# Reading the interface between a minibinder and a bacterial HD domain protein

The starting design is a 68-residue helical minibinder that rests its first and third helices against a bacterial HD domain-containing protein.

Target sequence: MSSMVDEIRDELLSLIPELAEIKDEALRDGVVDCFTIALDEGGYKPEDMDRMPFTLQIENCPVSLLEHIKGVLATSLAIARTMETVYGPRVSIDRDALIAGALLHDVGKLIEYAEEEGEFIASDTGMLVRHNIIGAQIAREAGLPIEVSHIIAYHSIDVEITRRTIEAYIVHISDFINSEVFK

Starting binder: MTEKEFKTLSLFLENMIMADIAADGDEELAEELKEAAEEIYEENPDDPEAMKEFQKKLLEVAMEILAR

Co-folded model of the target and the binder:
Amino acid sequence: MSSMVDEIRDELLSLIPELAEIKDEALRDGVVDCFTIALDEGGYKPEDMDRMPFTLQIENCPVSLLEHIKGVLATSLAIARTMETVYGPRVSIDRDALIAGALLHDVGKLIEYAEEEGEFIASDTGMLVRHNIIGAQIAREAGLPIEVSHIIAYHSIDVEITRRTIEAYIVHISDFINSEVFK
Amino acid sequence: MTEKEFKTLSLFLENMIMADIAADGDEELAEELKEAAEEIYEENPDDPEAMKEFQKKLLEVAMEILAR
């Protein structure tokens, strides 16, 4: 019998085949570790990501957390491809970091949200610390490079920030459009 | 606790976490950033804008590390 970590890894790879598009094996394993940590701390199974709302800000939210992270990734890759096509070598985008950041940008919601009596609400932790900060901390603890933690921390903003890496900008804009169209 | 005090506490806790992230393994830098966040919070326990301004500075530290 494989370990619980191996079972979670297999389920994540099945649910999110996009993980295989990360070429750096250590980074790919780190992303899986981030999801595993967040799922365990939140008390969720991987399949629960497809029944969780991507946001508590939308009543009867029509899009799951899993659908949302895949949408943000697909949008991010399309933007990155367009920018590289238009600007050529004047733009350099770290594809692995972009994929990792896009997949992980909302990972902190697995801790930010608790399920009580069939409803998702803010957890005790989520009342104090927002998901982007929670997720960035998880990425740091899992040993991911600062480039990925930066994408996660700055994809969602209550603070006006004038500067981000290009990957963080792409994920932020992709997250914005994949959120606002459902509000 | 007032709404401003709660928001300031929330941002302070976030900044303590962000200090570690921004320092990127430099424990001395992380401690300096945390001490700065603590000092600002102690002097401004009901001013979310003071904490937001410090969060912007943590971003600049992170960008400097990324640029090296």
């Amino acid at each position: 019998m494989s370990s619980m970590v191996d079972e979670i890894r297999d389920e994540l790879l099945s649910l999110i085949p996009e993980l295989a598009e990360i070429k750096d094996e250590a980074l790919r394993d780190g992303v899986v570790d981030c999801f595993t940590i967040a799922l365990d701390e939140g008390g969720y199974k991987p399949e629960d990501m497809d029944r969780m709302p991507f946001t508590l800000q939308i009543e009867n939210c029509p899009v799951s957390l899993l659908e949302h992270i895949k949408g943000v990734l697909a949008t991010s890759l399309a933007i990155a491809r367009t920018m590289e096509t238009v600007y050529g070598p004047r733009v350099s985008i770290d594809r692995d970091a972009l994929i990792a950041g896009a997949l992980l940008h909302d990972v902190g919601k697995l801790i930010e949200y608790a399920e009580e009596e069939g409803e998702f609400i803010a957890s005790d932790t989520g009342m104090l610390v927002r998901h982007n900060i929670i997720g960035a901390q998880i990425a740091r603890e899992a040993g991911l490079p600062i480039e990925v933690s930066h994408i996660i921390a700055y994809h969602s903003i209550d603070v006006e920030i004038t500067r981000r890496t290009i990957e963080a900008y792409i994920v932020h804009i992709s997250d914005f459009i994949n959120s606002e169209v459902f509000k | 606790m007032t709404e401003k005090e709660f928001k300031t506490l929330s941002l302070f806790l976030e900044n303590m976490i962000m200090a570690d992230i921004a320092a990127d393994g430099d424990e001395e830098l992380a401690e300096e950033l945390k001490e700065a966040a603590e000092e600002i919070y102690e002097e401004n326990p009901d001013d979310p804008e003071a904490m937001k301004e410090f969060q912007k500075k943590l971003l600049e530290v992170a960008m400097e590390i990324l640029a090296r």

Binder helix 1 runs along the target from L128 to R140 and also reaches A153, Y154 and D158. Helix 3 covers target I146, H150, Y154 and the loop from V159 to T165. Throughout, residues numbered above 68 belong to the target, and the others to the binder.

All structures and binding outcomes here are computed predictions, not laboratory measurements. Each design is compared with the parent sequence, meaning the best one so far.

## Design 1: I65->L

Binder I65, near the end of helix 3, rests against target I146. What happens when it becomes its isomer, leucine?

Result: Predicted binding is essentially unchanged, and the parent sequence stays. L65 makes no lasting contact with the target, which suggests that the original contact contributes little.

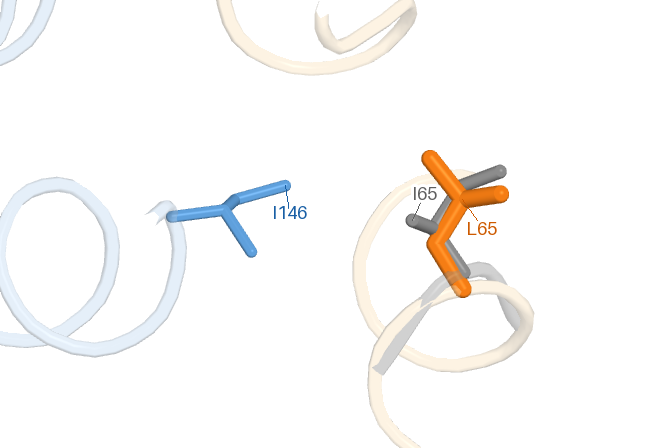
I65->L is shown beside target I146, with the old side chain gray, the new one orange and target residues blue. The close-ups each come from a single predicted structure, whose polar contacts are dashed; the description keeps to bonds found in a majority of the models.

## Design 2: E14->S

E14 in helix 1 lies against target V129 and I133, forms a salt bridge with R130 and hydrogen-bonds to its backbone. How does serine compare?

Result: Predicted binding is far weaker, with no reliable placement of the binder. Serine is uncharged and probably too short to reproduce either interaction with R130.

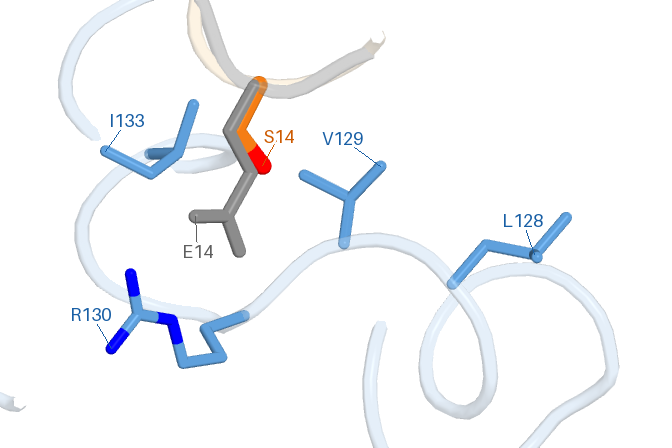
E14->S is overlaid on the parent's pose near target L128, V129, R130 and I133.

## Design 3: A62->L

A62 in helix 3 only grazes target I146. What does a larger hydrophobic side chain do here?

Result: The substitution makes predicted binding much weaker, and no convincing complex emerges. A branched, nonpolar side chain may be a poor match for the space beside target H150.

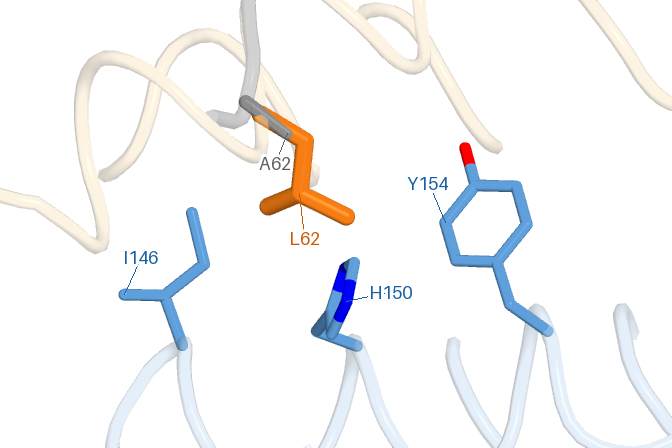
A62->L is superimposed on the parent's pose beside target I146, H150 and Y154.

## Design 4: D24->Y

D24, in the loop after helix 1, touches target I146. What follows from exchanging this small acid for an aromatic ring?

Result: Far weaker binding is predicted, and the binder's position becomes uncertain. Aspartate often supports turns, so tyrosine might disturb the loop or crowd the target.

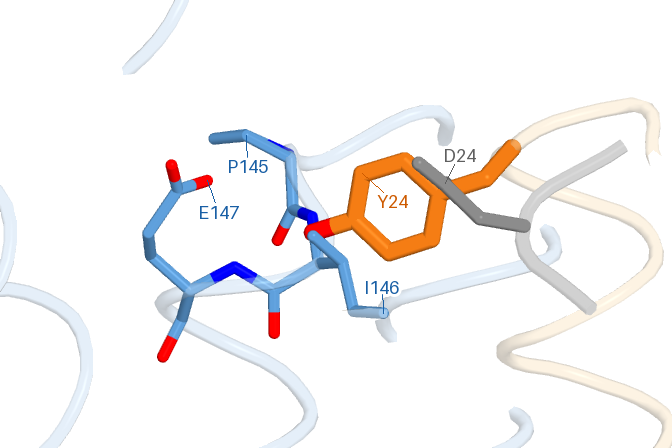
D24->Y is laid over the parent's pose near target P145, I146 and E147.

## Design 5: I21->V

I21 in helix 1 sits against target A136 and R140. Valine keeps the branching with one carbon fewer, so how does it fare?

Result: Predicted binding is much weaker, without a dependable bound arrangement. The full reach of isoleucine seems necessary to fill this spot.

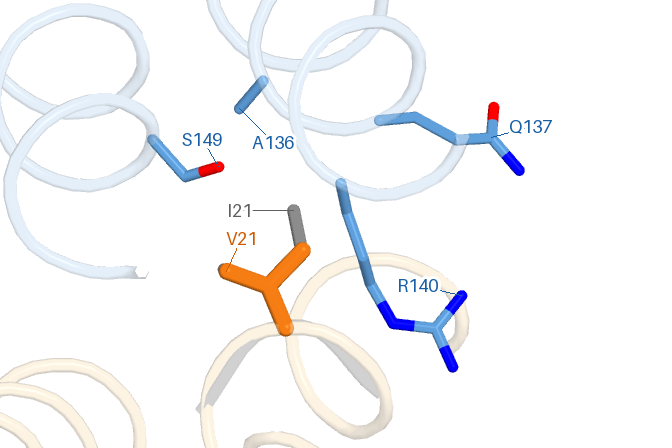
I21->V is overlaid on the parent's pose among target A136, Q137, R140 and S149.

## Design 6: L66->F

L66, toward the tip of helix 3, contacts target I146, E147 and H150. What does phenylalanine make of this patch?

Result: Binding is predicted to be weaker, so leucine stays. F66 keeps I146 and E147 but trades H150 for T165, while binder I65 loses I146. The flat ring apparently fits less snugly.

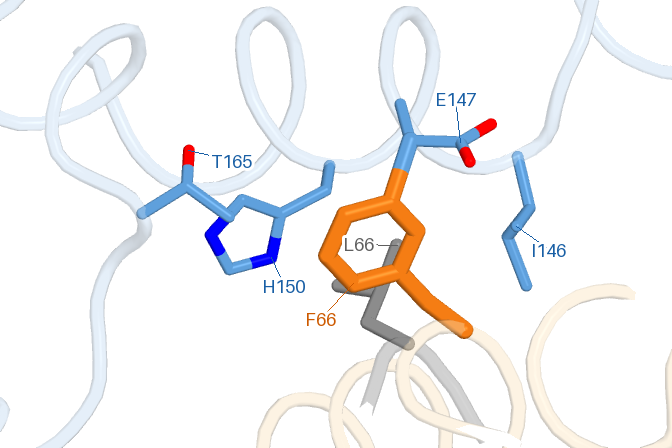
L66->F appears with target I146, E147, H150 and T165.

## Design 7: L13->I and M18->L

In helix 1, L13 touches target L128, while M18 spans I133, A153 and Y154. What is the effect of two conservative substitutions?

Result: Predicted binding is stronger, and this becomes the parent sequence. I13 still meets L128, and L18 keeps only I133. Binder E14 gains packing against R130, while D20 loses its backbone hydrogen bond to R140. Leucine, less flexible than methionine, may seat the helix better, but neither substitution can be credited alone.

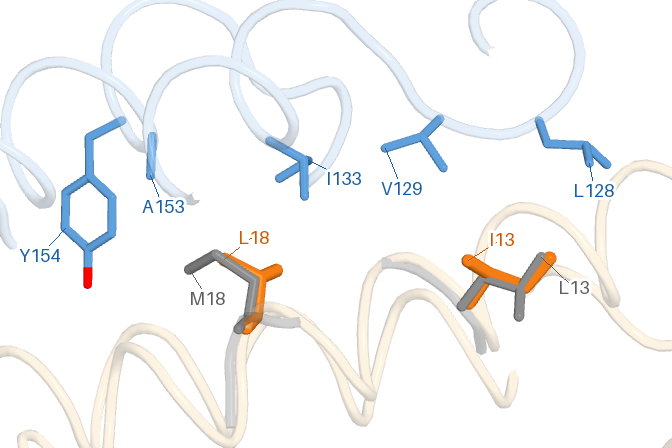
M18->L and L13->I are shown with target L128, V129, I133, A153 and Y154.

## Design 8: E14->S and L18->I

Binder E14 engages target V129, R130 and I133, and L18, one turn along, also touches I133. How do serine and isoleucine behave together?

Result: The pair gives far weaker predicted binding and no well-defined complex. E14->S does this alone in design 2, so losing the glutamate could be explanation enough.

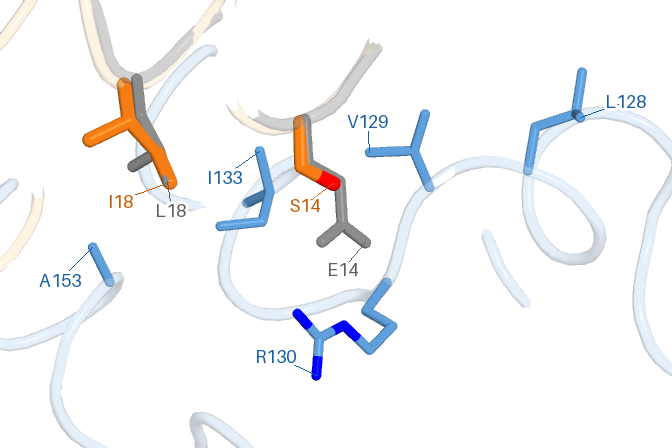
E14->S and L18->I are superimposed on the parent's pose near target L128, V129, R130, I133 and A153.

## Design 9: L18->F

Binder L18 leans on target I133. What if it stays hydrophobic but turns aromatic?

Result: Predicted binding becomes much weaker, and the binder cannot be placed with confidence. Since methionine and leucine both fit, the rigid ring is probably too bulky.

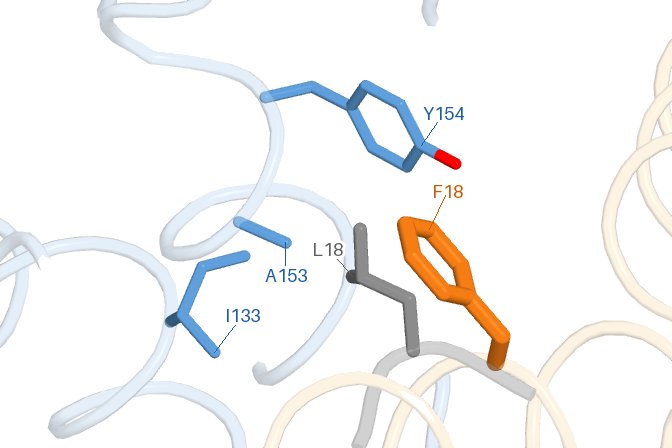
L18->F is drawn beside target I133, A153 and Y154.

## Design 10: K7->Q and A22->D

At opposite ends of helix 1, K7 brushes target D158 and A22 just reaches I146. What comes of removing a positive charge and adding a negative one?

Result: Much weaker binding is predicted, with no settled pose. Aspartate may put charge against a hydrophobic surface or destabilize the helix, although the lysine's loss could also matter.

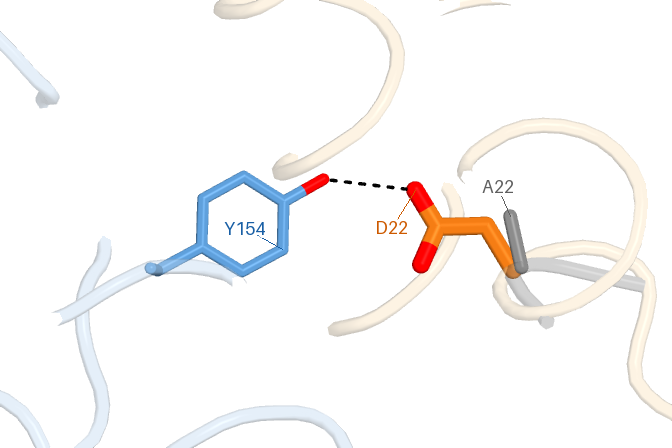
A22->D is shown with target Y154.

## Design 11: I17->L and L18->Q

I17 in helix 1 contacts target V129, I133 and Q137, and its neighbor L18 shares I133. How do leucine and glutamine serve in their places?

Result: Predicted binding is far weaker, leaving the complex poorly defined. A polar amide may be costly against I133, but the changed branching at position 17 could contribute too.

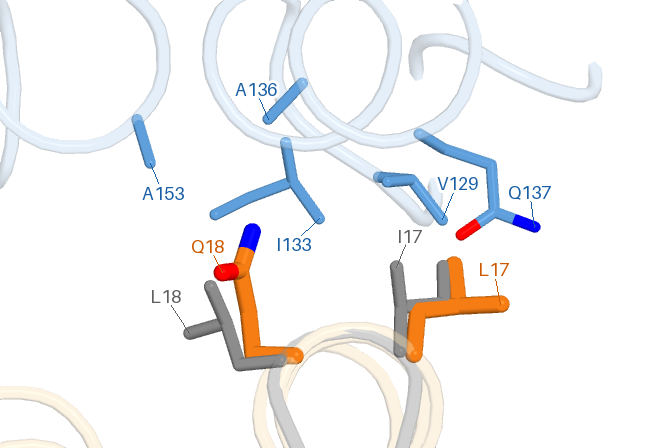
I17->L and L18->Q are laid over the parent's pose with target V129, I133, A136, Q137 and A153.

## Design 12: L59->F and M63->D

In helix 3, L59 meets target Y154 and I161, while M63 lies along R163, R164 and T165. What do a ring and an acid bring?

Result: This design is weaker in predicted binding and is set aside. F59 touches Y154 and V159, its backbone and D63 both hydrogen-bond to Y154, and binder I21 gains Q137. These additions may not repay the lost methionine packing along the loop.

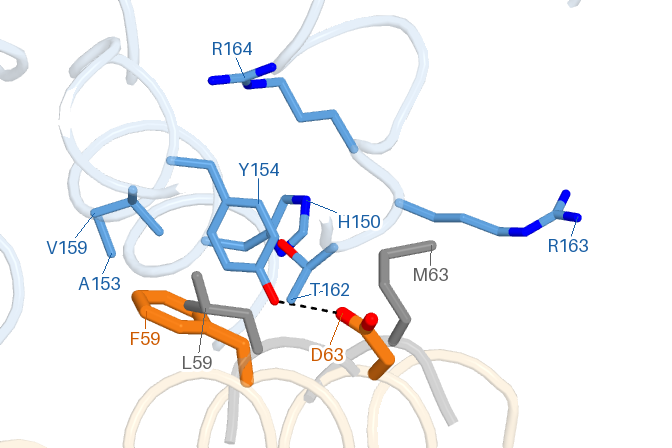
L59->F and M63->D appear among target H150, A153, Y154, V159, T162, R163 and R164.

## Design 13: I17->R and I21->Y

Binder I17 covers target V129, I133 and Q137, and I21 covers A136 and R140. What happens with larger, more polar residues at both?

Result: Modelled binding is far weaker, and no trustworthy pose is found. Either substitution could plausibly keep helix 1 from lying close to the target.

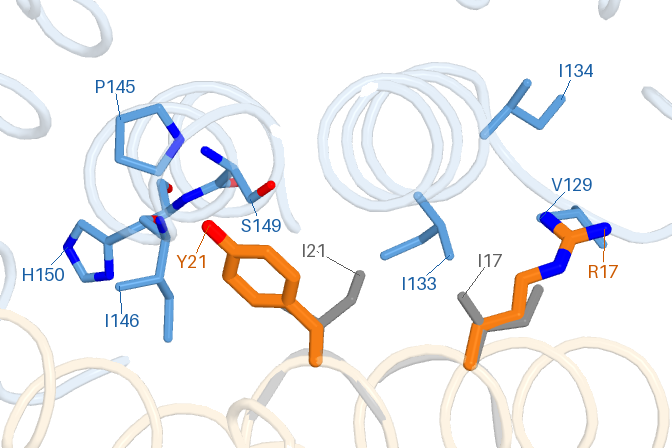
I21->Y and I17->R are overlaid on the parent's pose near target V129, I133, I146 and H150.

## Design 14: A62->E

In the current parent sequence, A62 of helix 3 has no persistent target contact. What does glutamate do there?

Result: Predicted binding is far stronger, and E62 is carried forward. It lies against target I146 and H150 and hydrogen-bonds to H150. Binder K56 gains a salt bridge with E160, while I13 loses L128 and I17 loses V129. Given leucine's outcome here, the benefit likely comes from a polar tip that pairs with histidine, rather than from added size.

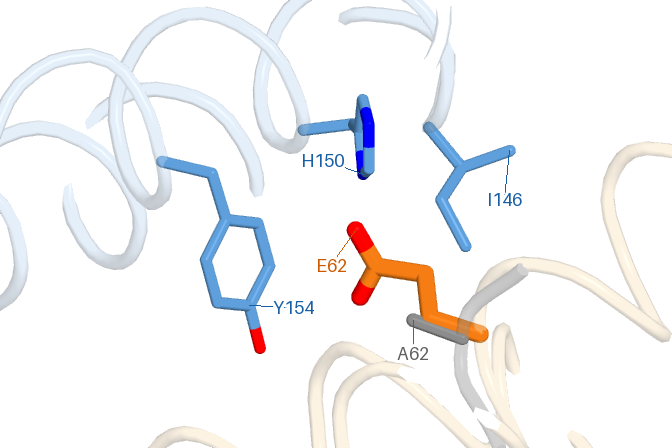
A62->E is shown beside target I146, H150 and Y154.

## Design 15: L18->E and I21->E

Binder L18 rests on target I133, and I21 on A136 and R140. How does glutamate fare at these positions?

Result: Far weaker binding is predicted, with no credible docking. Even with R140 nearby, burying two charges in place of hydrophobic side chains probably costs too much.

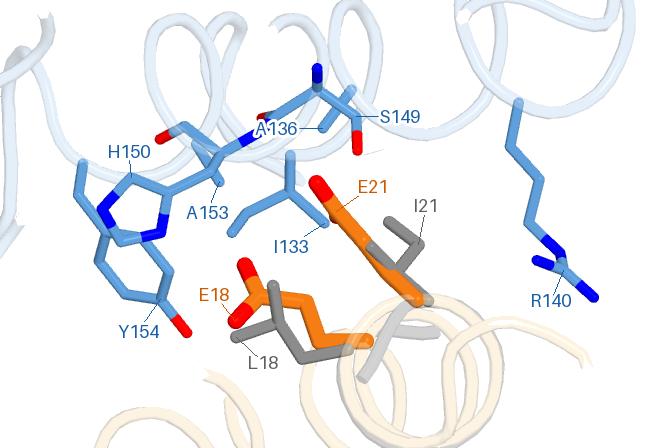
I21->E and L18->E are superimposed on the parent's pose near target I133, A136, R140 and Y154.

## Design 16: L59->A and I65->T

In helix 3, L59 now touches only target Y154, and I65 skims I146. What follows when both shrink?

Result: Predicted binding grows stronger, and both substitutions join the parent sequence. A59 contacts Y154 and I161, and T65 rests on I146. Binder Q55 gains a hydrogen bond to R130, while K56 loses its salt bridge with E160. Smaller side chains may let the helix settle closer, though their separate roles are unresolved.

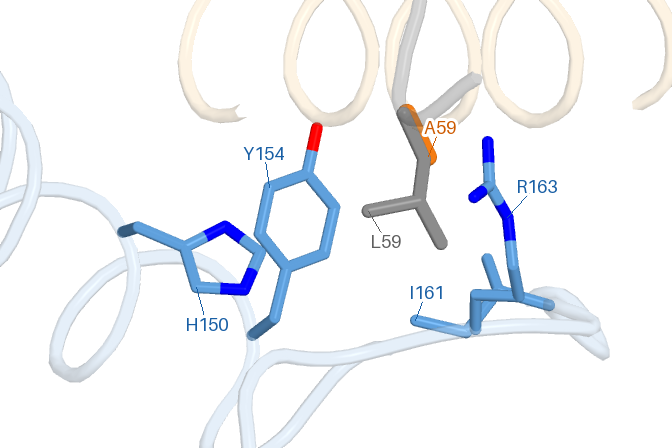
L59->A is drawn with target H150, Y154, I161 and R163.

## Design 17: I13->F and M63->D

I13 in helix 1 again touches target L128, and M63 in helix 3 lines R163, R164 and T165. How do phenylalanine and aspartate compare?

Result: Together they make predicted binding much weaker. F13 keeps L128, and D63 exchanges the loop packing for a salt bridge with R163. Binder D24 loses a salt bridge with R140, and Q55 its hydrogen bond to R130. As in design 12, removing methionine is a plausible cause, but it is never tested alone.

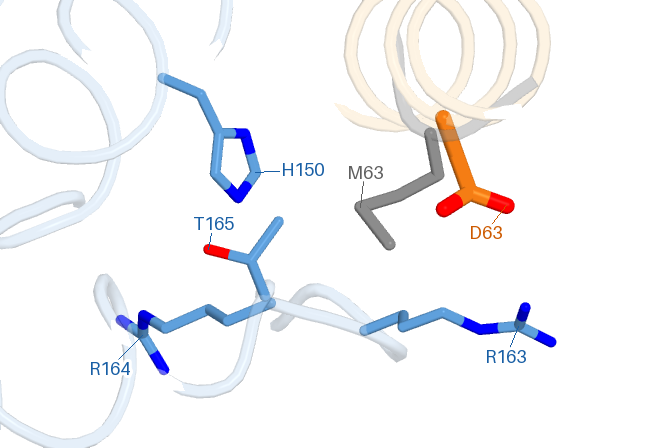
M63->D appears beside target H150, R163, R164 and T165.

## Design 18: L18->F and Q55->K

Binder L18 contacts target I133, while Q55 in helix 3 touches I157 and V159 and hydrogen-bonds to R130. What do phenylalanine and lysine change?

Result: Predicted binding is far weaker, and the bound arrangement is unclear. L18->F does this by itself in design 9, so any repulsion between K55 and R130 remains conjecture.

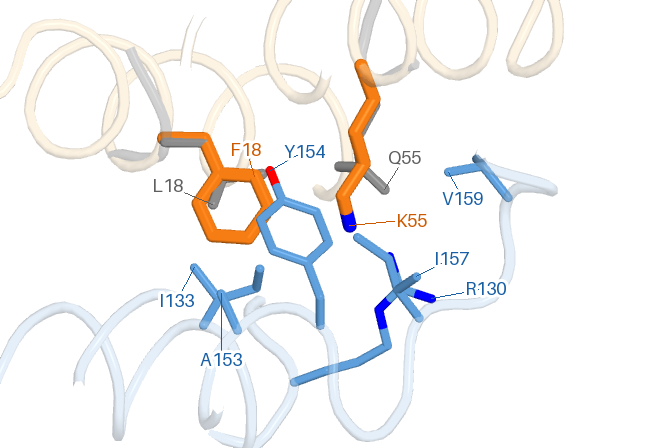
Q55->K and L18->F are laid over the parent's pose near target R130, I133, Y154, I157 and V159.

## What the target wants from a binder

Design 16 is the best overall, carrying L13->I, M18->L, L59->A, A62->E and I65->T. Its interface is modelled with confidence, and its predicted binding is far stronger than the starting design's.

Final binder: MTEKEFKTLSLFIENMILADIAADGDEELAEELKEAAEEIYEENPDDPEAMKEFQKKLAEVEMETLAR

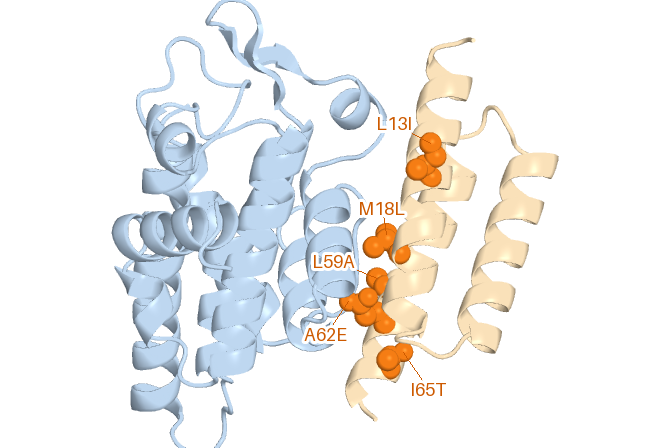
The whole final complex shows the target in pale blue, the binder in pale orange and the side chains that differ from the start as orange spheres.

On binder helix 1, the predictions favor glutamate at 14 to hold target R130, followed by medium-sized aliphatic residues: I17 and L18 against I133, and I21 against A136 and R140. In the next loop, they prefer aspartate to tyrosine at 24.

On helix 3, they favor glutamate at 62 to pair with target H150, the clearest gain from a single substitution. Leucine suits 66, methionine appears to suit 63 along the target's R163 to T165 loop, and the small A59 and T65 are favored as a pair.

The predictions argue against shortening E14 or I21, placing phenylalanine at 18 or 66, and putting leucine at 62. Polar or charged residues at 17, 18, 21 and 22, and aspartate at 63, also look unfavorable, although that evidence comes only from combined substitutions.